A binder for this site has to cover exposed hydrocarbon while accommodating the charged groups that border it. Leucine, methionine and isoleucine side chains lie close to arginines and glutamates, so burying the greasy surface risks taking water away from a charge without giving it a partner. The target is a DUF86 domain-containing protein from the Terrabacteria group, and the binder is a 67-residue minibinder.

Target sequence: MRRRRYTLFLRDILEAIGRIERFVGDRDFQAFAGDELLMSAVIRQLEIIGEAAKNLPEEVKGRHSQIPWSLMARMRDRLAHGYWTVDPEILWGVIQEELPSLKPRLAEILWWEEQREGNGP

Starting binder sequence: QPLILRWALLLLRLFKQNRNRNYDPSLPPPPGDDEETDEEFMEFLYEELSQFSEEEIEEALRELEEQ

Folding the sequences together gives this model.
């Protein structure tokens, strides 16, 4: 039986955060800000994160209202329409502070939601 | 600081950056009619920020500037 659960969107977010971490590695800000290919790859992952957040059911988002689901989705919209002018400092702050703050909470939310839906396939 | 406060302030910074661009045909087109307008977006942000005190907002801004 195929898994068609909304928890796949939570997994997509966590995987995208993991990819951003791997892409950036041990670089400092100057190395990041000077690498347009890397910044484009990070922006793409932030778009995936926002789209996945948008696709979560409102009931799920309501159970975990401390997570900025709507703002994550809106960040994706703003990056898609203006990423040519995105200040690397904004991206760097998201990478270094915001995503690490989100990651453990999202992992706990994923575990909780999978238990809630855990009547099998 | 709450995640919502920090993200709302980050989006405000991103919005202000985008407002200052000159016309450039190489940039993506503006959103379509069924998408959130800049005014609707700003109304949403101010509503989100209204749940925090001025002191909380000032502290979060300092932390974001130190990144």
């Amino acid at each position: 039986m195929r898994r068609r659960r909304y928890t796949l969107f939570l997994r997509d977010i966590l995987e995208a955060i993991g990819r951003i971490e791997r892409f950036v590695g041990d670089r400092d800000f100057q190395a990041f800000a000077g690498d347009e290919l890397l910044m484009s790859a990070v922006i793409r992952q932030l778009e995936i994160i926002g789209e996945a957040a948008k696709n979560l059911p409102e009931e799920v988002k309501g159970r975990h209202s401390q997570i900025p689901w709507s703002l994550m989705a809106r960040m994706r919209d703003r990056l898609a329409h203006g990423y040519w002018t995105v200040d690397p400092e904004i991206l760097w702050g998201v990478i270094q502070e915001e995503l690490p703050s989100l990651k453990p909470r999202l992992a706990e939310i994923l575990w909780w939601e999978e238990q809630r839906e855990g009547n099998g396939p | 600081q709450p995640l919502i406060l920090r993200w709302a302030l980050l989006l405000l910074r991103l919005f202000k950056q985008n407002r200052n661009r000159n016309y450039d045909p190489s940039l993506p087109p503006p959103p379509g009619d069924d998408e959130e307008t800049d005014e609707e977006f700003m109304e949403f942000l101010y509503e989100e920020l209204s749940q925090f005190s001025e002191e909380e907002i000032e502290e979060a801004l300092r932390e974001l500037e130190e990144q």

All structures and binding outcomes here are computational estimates, and none has been measured.

The binder's first helix runs along the target, laying W7 against target P68, L71, M72, M75, E98 and L102, while binder R6 forms a salt bridge with target E98. A loop leads to the second helix, which faces target R74 and R78. Every mutation is in the binder, and each mutant is compared with the working design, the best one so far, which is initially the starting sequence.

What does Q17F/Y23F, both in the first helix, do to binding?

Result: Predicted affinity decreases. Q17 hydrogen bonds to the backbone of target T85 and rests against V86 and D87. Phenylalanine covers the same residues but cannot make that bond. Position 23 has no lasting target contact in either form, though its mutation could still contribute.

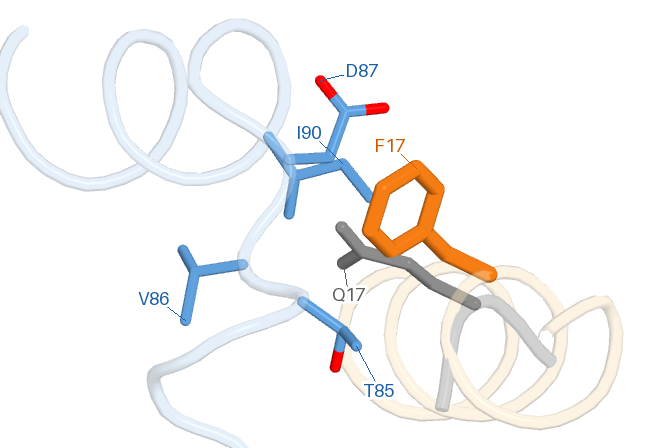
Q17F beside target T85, V86 and D87, with the old side chain gray, the new one orange and target residues blue. Only one of the repeated predictions is pictured each time, with dashes for its possible hydrogen bonds; a bond that most other predictions lack is treated as absent in the text.

How does R6Y/N18M/F41L, spanning both helices, fare?

Result: This mutant underperforms in silico. Y6 stays against target E98 but lacks the charge for a salt bridge, one plausible cost. M18 reaches target R78 and G82, where asparagine only brushed R78 and T85, and L41 still meets target R74 and R78.

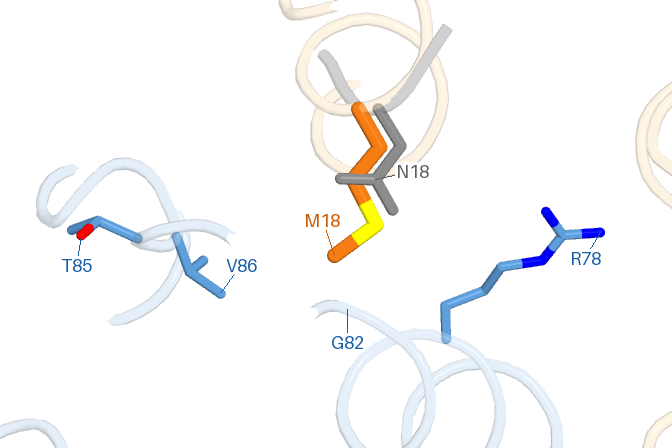
N18M with target R78, G82, T85 and V86.

What follows from I4V/L27E/F41L, which alters both helices and the loop?

Result: Predicted binding is weaker. V4 still touches target P68, but E27 gives up leucine's contact with target W84, and L41 retains target R78 while losing R74. Each replacement offers less nonpolar surface, which may explain the decline.

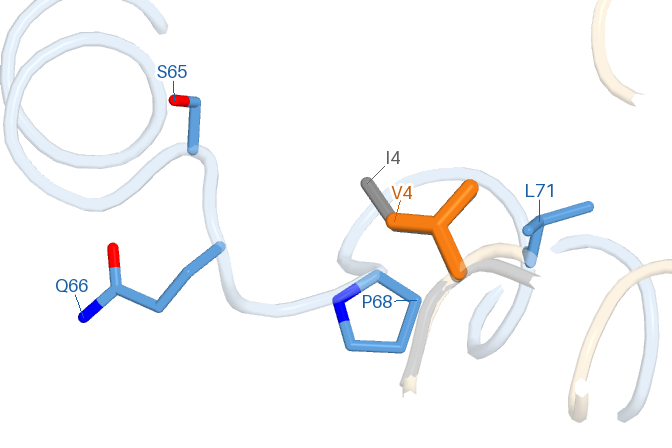
I4V near target P68 and L71.

What happens with N18Q/D38N, one mutation in each helix?

Result: The pair is predicted to strengthen binding and becomes the working design. N18 only grazed the target, whereas glutamine, one methylene longer, hydrogen bonds to both the backbone and side chain of target R78. N38 gives up aspartate's salt bridge to that arginine. Binder F15 now meets R78 too, I4 gains target L71, and E40 replaces E36 as the binder's salt-bridge partner for target R74. Glutamine's reach is a likely benefit, although neither mutation is tested alone.

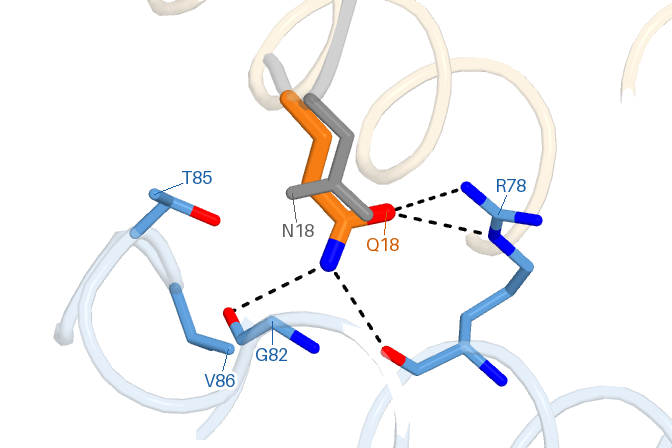
N18Q with target R78, G82 and T85.

How does R21H/F44D, again one in each helix, compare?

Result: Predicted affinity falls. H21 loses arginine's contact with target T85. F44 lay across target S70, L71 and R74, while aspartate offers only a salt bridge to R74. An exposed ion pair may be poor compensation for uncovering a leucine.

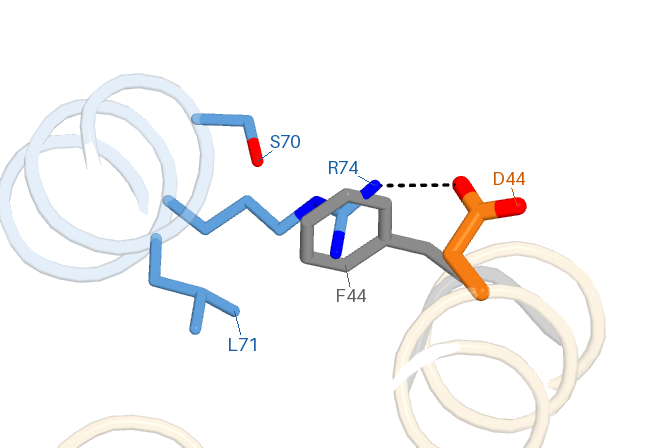
F44D beside target S70, L71 and R74.

What is the effect of L3G/L11A in the first helix?

Result: It is predicted to weaken binding greatly. In the working design, L3 touches target P68 and R105, and L11 meets target L71, R74 and M75. The mutant cannot be placed reliably, so its contacts are unknown. Both mutations remove hydrophobic bulk, and glycine may also loosen the helix.

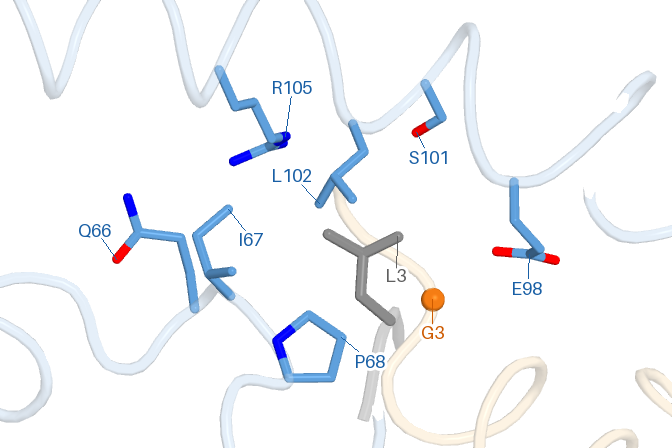
L3G with target P68, L102 and R105.

And L3E/F15T/R21V, all in the same helix?

Result: Predicted binding is much weaker. E3 keeps target P68, touches L102 and forms a salt bridge with R105, and V21 still meets target T85. T15, however, scarcely reaches target R78, where the phenyl ring made contact. Binder I4 and A8 also leave target L71, so lost packing may outweigh the new ion pair.

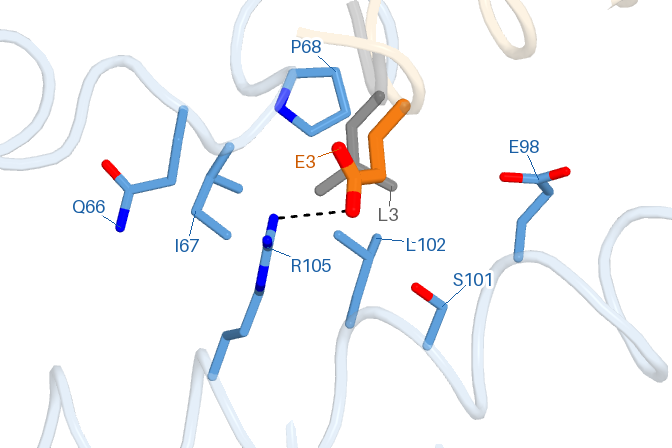
L3E among target P68, L102 and R105.

Where does A8L/Q17Y/P31V, in the first helix and loop, leave the design?

Result: The mutant underperforms in silico. L8 touches target L71, as alanine did, but binder I4 loses that contact, possibly through crowding. Y17 covers target T85, V86 and D87 without glutamine's backbone hydrogen bond, and V31 loses proline's contact with target H81.

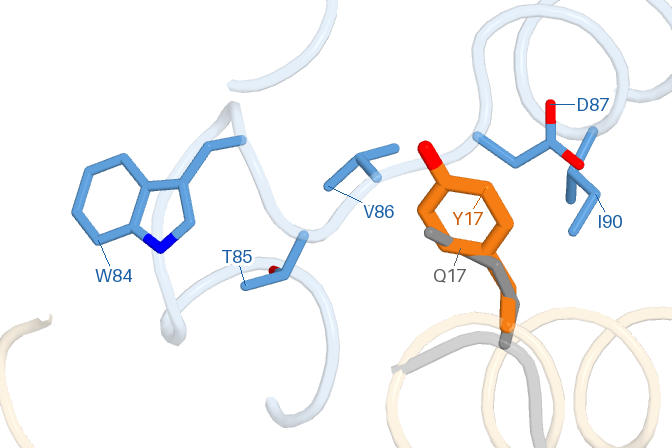
Q17Y beside target T85, V86 and D87.

What comes of L10G/L45Y, one in each helix?

Result: Predicted affinity decreases sharply. L10 rested against target E98, and L45 only skimmed target L71. No dependable binding geometry emerges for the mutant. A glycine in mid-helix could destabilize the binder, or the larger tyrosine could fit poorly between its helices.

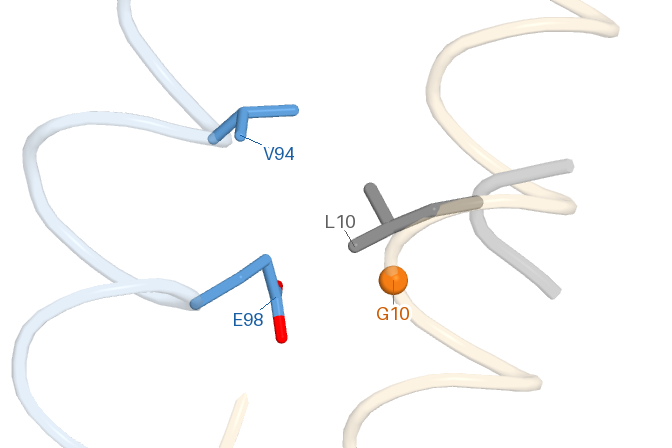
L10G near target V94 and E98.

How does the target respond to Q18L/R21I/F44M, across both helices?

Result: Binding is predicted to weaken markedly. L18 touches target R78 and W84 but cannot reproduce glutamine's hydrogen bonds. I21 meets target W84 in place of T85, and M44 keeps target L71 and R74 but loses S70. Hydrophobic contact seems an inadequate replacement for the polar fit at R78, though all three mutations may contribute.

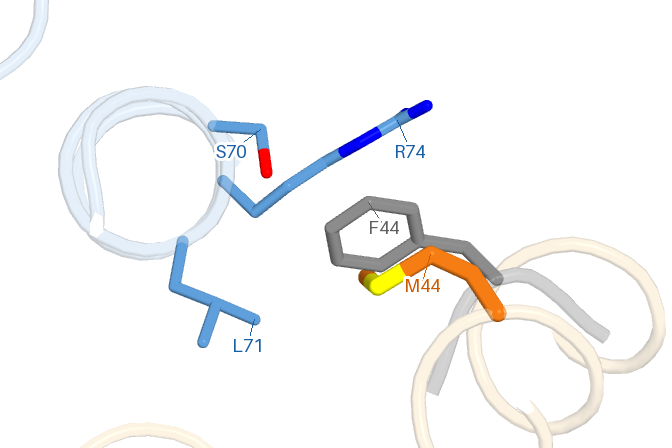
F44M with target S70, L71 and R74.

What about I4V/L11V in the first helix?

Result: Predicted binding is weaker. V4 keeps target P68 but no longer reaches L71, and V11 keeps target L71 and M75 but loses R74. Valine preserves the nonpolar chemistry, so its shorter reach is a likely cause, perhaps along with its lower helix propensity.

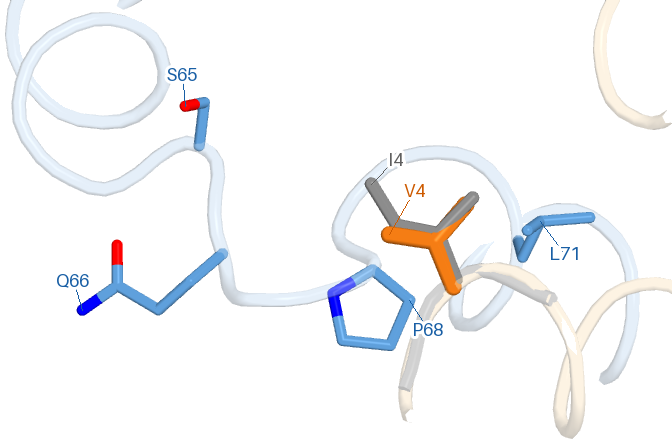
I4V beside target P68 and L71.

How does Q18E/R21L, late in the first helix, perform?

Result: It underperforms in silico. E18 forms a salt bridge with target R78 and touches W84, while L21 meets target W84 instead of T85. Glutamate has glutamine's length but cannot donate a hydrogen bond, and the bond to the R78 backbone disappears. Charge pairing alone may not be enough here.

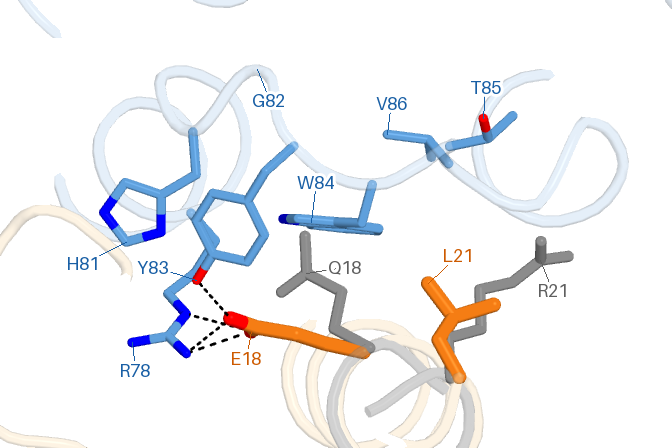
Q18E and R21L with target R78, W84 and T85.

What does L14M/Q17E, one helical turn apart, do?

Result: Predicted affinity is essentially unchanged, and the working design stays. M14 preserves leucine's contacts with target R78, V86 and I90. E17 loses the bond to the target T85 backbone and puts a negative charge near D87. That looks unfavorable, and the contacts do not explain why no net penalty appears.

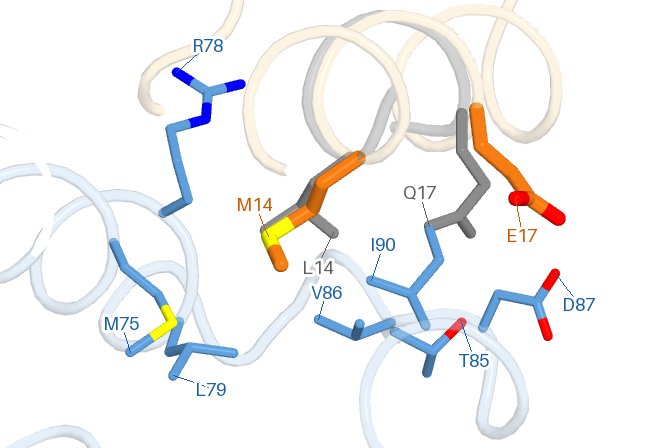
L14M and Q17E with target R78, V86, D87 and I90.

How does Q18K/F44Q, one in each helix, turn out?

Result: Predicted affinity drops steeply. K18 holds no persistent target contact, plausibly because target R78 repels its positive charge. Q44 hydrogen bonds to target S70 but abandons the ring's contacts with L71 and R74. A new salt bridge from binder D33 to target R78 does not make up the difference.

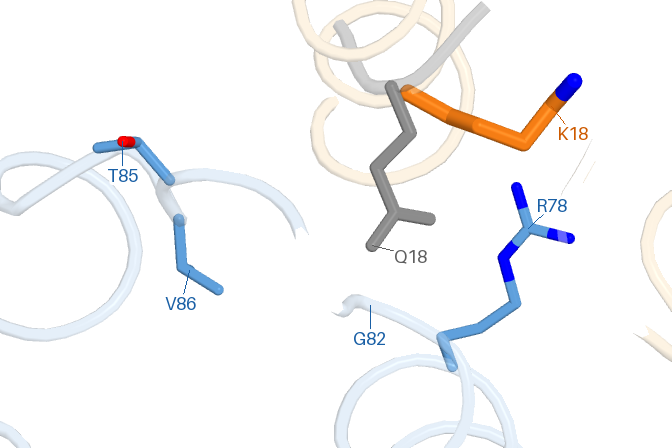
Q18K near target R78 and T85.

What is the effect of F41P/L45F in the second helix?

Result: Predicted binding is far weaker. P41 loses the ring's contacts with target R74 and R78, and proline probably distorts the helix. F45 reaches target R74, where leucine only brushed L71, but a ring one turn along apparently does not compensate.

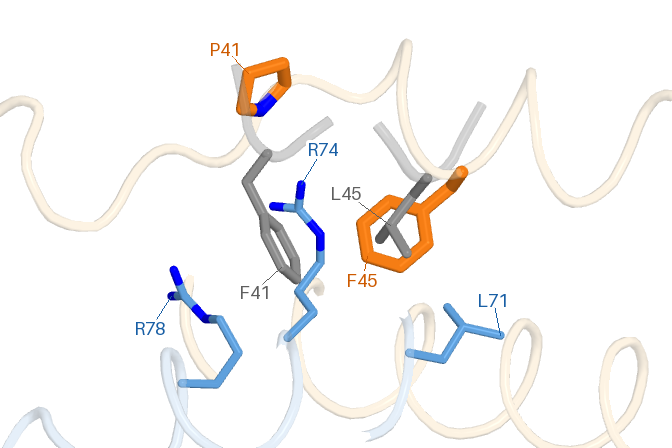
F41P and L45F with target L71, R74 and R78.

How does P31K/E48L, in the loop and second helix, compare?

Result: The pair is predicted to weaken binding. K31 hardly meets target H81, which proline rested against, and may make the loop more flexible. L48 makes fuller contact with target L71 than glutamate did, but binder I4 loses L71 and binder F44 loses target S70.

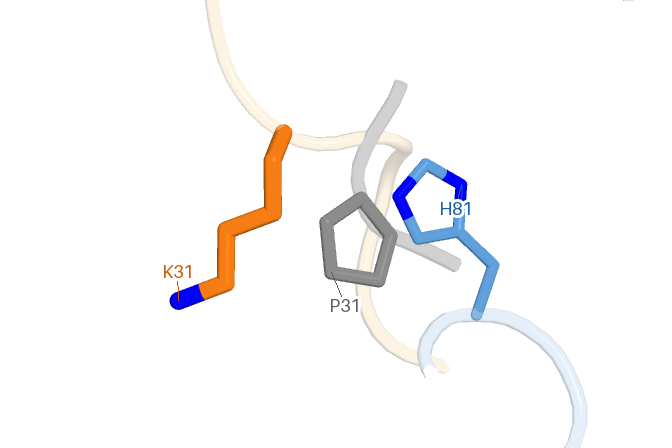
P31K near target H81, with the old binder laid onto the new pose.

What happens with L10T/L14I/Q17F, along one face of the first helix?

Result: This mutant outperforms in silico and becomes the working design. T10 leaves target E98 and lightly brushes M75, I90 and V94. I14 keeps only target I90, while F17 lies against target T85, V86 and D87 without glutamine's hydrogen bond. Binder W7 gains target L99, and binder Q18 gains T85. The altered side chains may let the helix settle more snugly. Q17F was also part of an earlier mutant that underperformed, so the gain cannot be assigned to the ring alone.

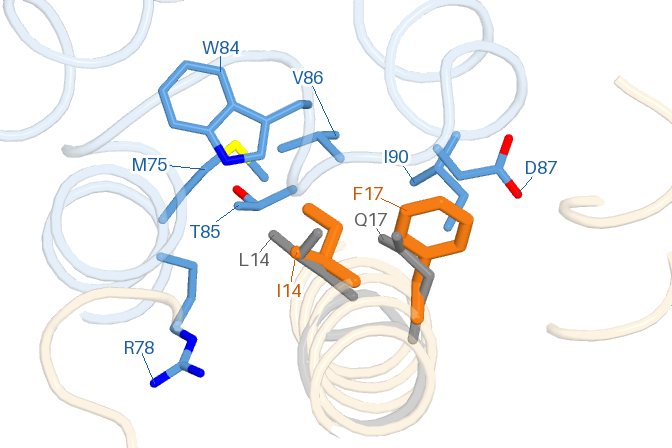
Q17F and L14I with target T85, V86, D87 and I90.

What follows from I4V/A8I/E48Q, across both helices?

Result: Predicted affinity decreases greatly. All three original residues bordered target L71, E48 only slightly, and I4 also met target P68. The mutant's placement is too uncertain to read new contacts. Shortening position 4 while adding a branched side chain at 8 may spoil the fit around L71.

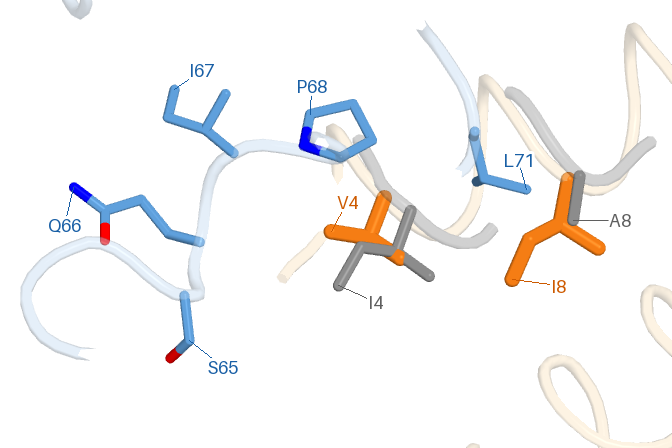
I4V and A8I near target P68 and L71.

How does R21Q/T37S, one in each helix, fare?

Result: Predicted binding stays about level, and the working design is kept. R21 now hydrogen bonds to the backbone of target W84, whereas Q21 only grazes W84 and T85. Neither threonine nor serine at 37 holds a target contact. The R21 bond therefore appears dispensable in this setting.

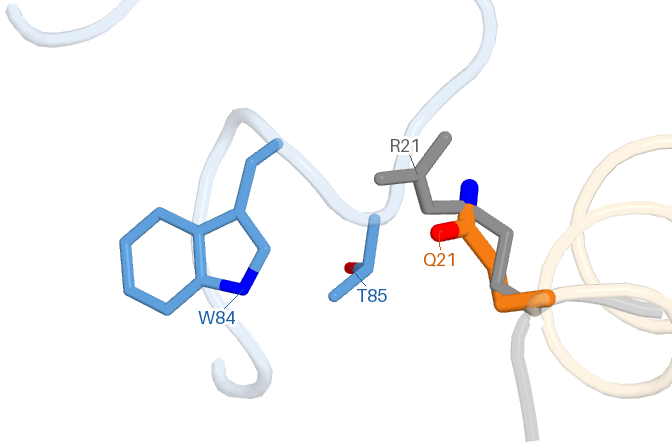
R21Q beside target W84 and T85.

The best design overall carries L10T/L14I/Q17F/N18Q/D38N, and its predicted binding is much stronger than that of the starting design, with a confidently modelled interface.

Final binder sequence: QPLILRWALTLLRIFKFQRNRNYDPSLPPPPGDDEETNEEFMEFLYEELSQFSEEEIEEALRELEEQ

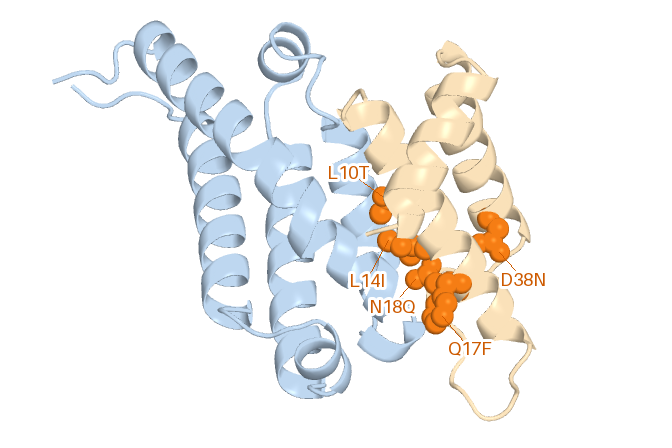
The final complex, with the target pale blue, the binder pale orange and side chains that differ from the start shown as orange spheres.

The predictions favor a binder that covers the target's P68, L71 and M75 with well-fitted hydrophobic side chains: leucine at 3 and 11, isoleucine at 4, a small alanine at 8 and tryptophan at 7. W7 is never varied, so its importance is inferred from its contacts. Phenylalanines at binder 15, 41 and 44 lie against target R74 and R78, while binder R6 and E40 supply salt bridges to target E98 and R74.

At binder 18, the predictions favor glutamine, a neutral amide long enough to hydrogen bond with both the backbone and side chain of target R78. Toward target T85, V86, D87 and I90, they favor T10, I14 and F17 as a set. They disfavor shortening the hydrophobic anchors, enlarging position 8, putting glycine or proline into the helices, placing a charge at 18, and trading nonpolar coverage for an exposed salt bridge. Since every mutant combines mutations, these preferences are firmer for the combinations than for any single residue.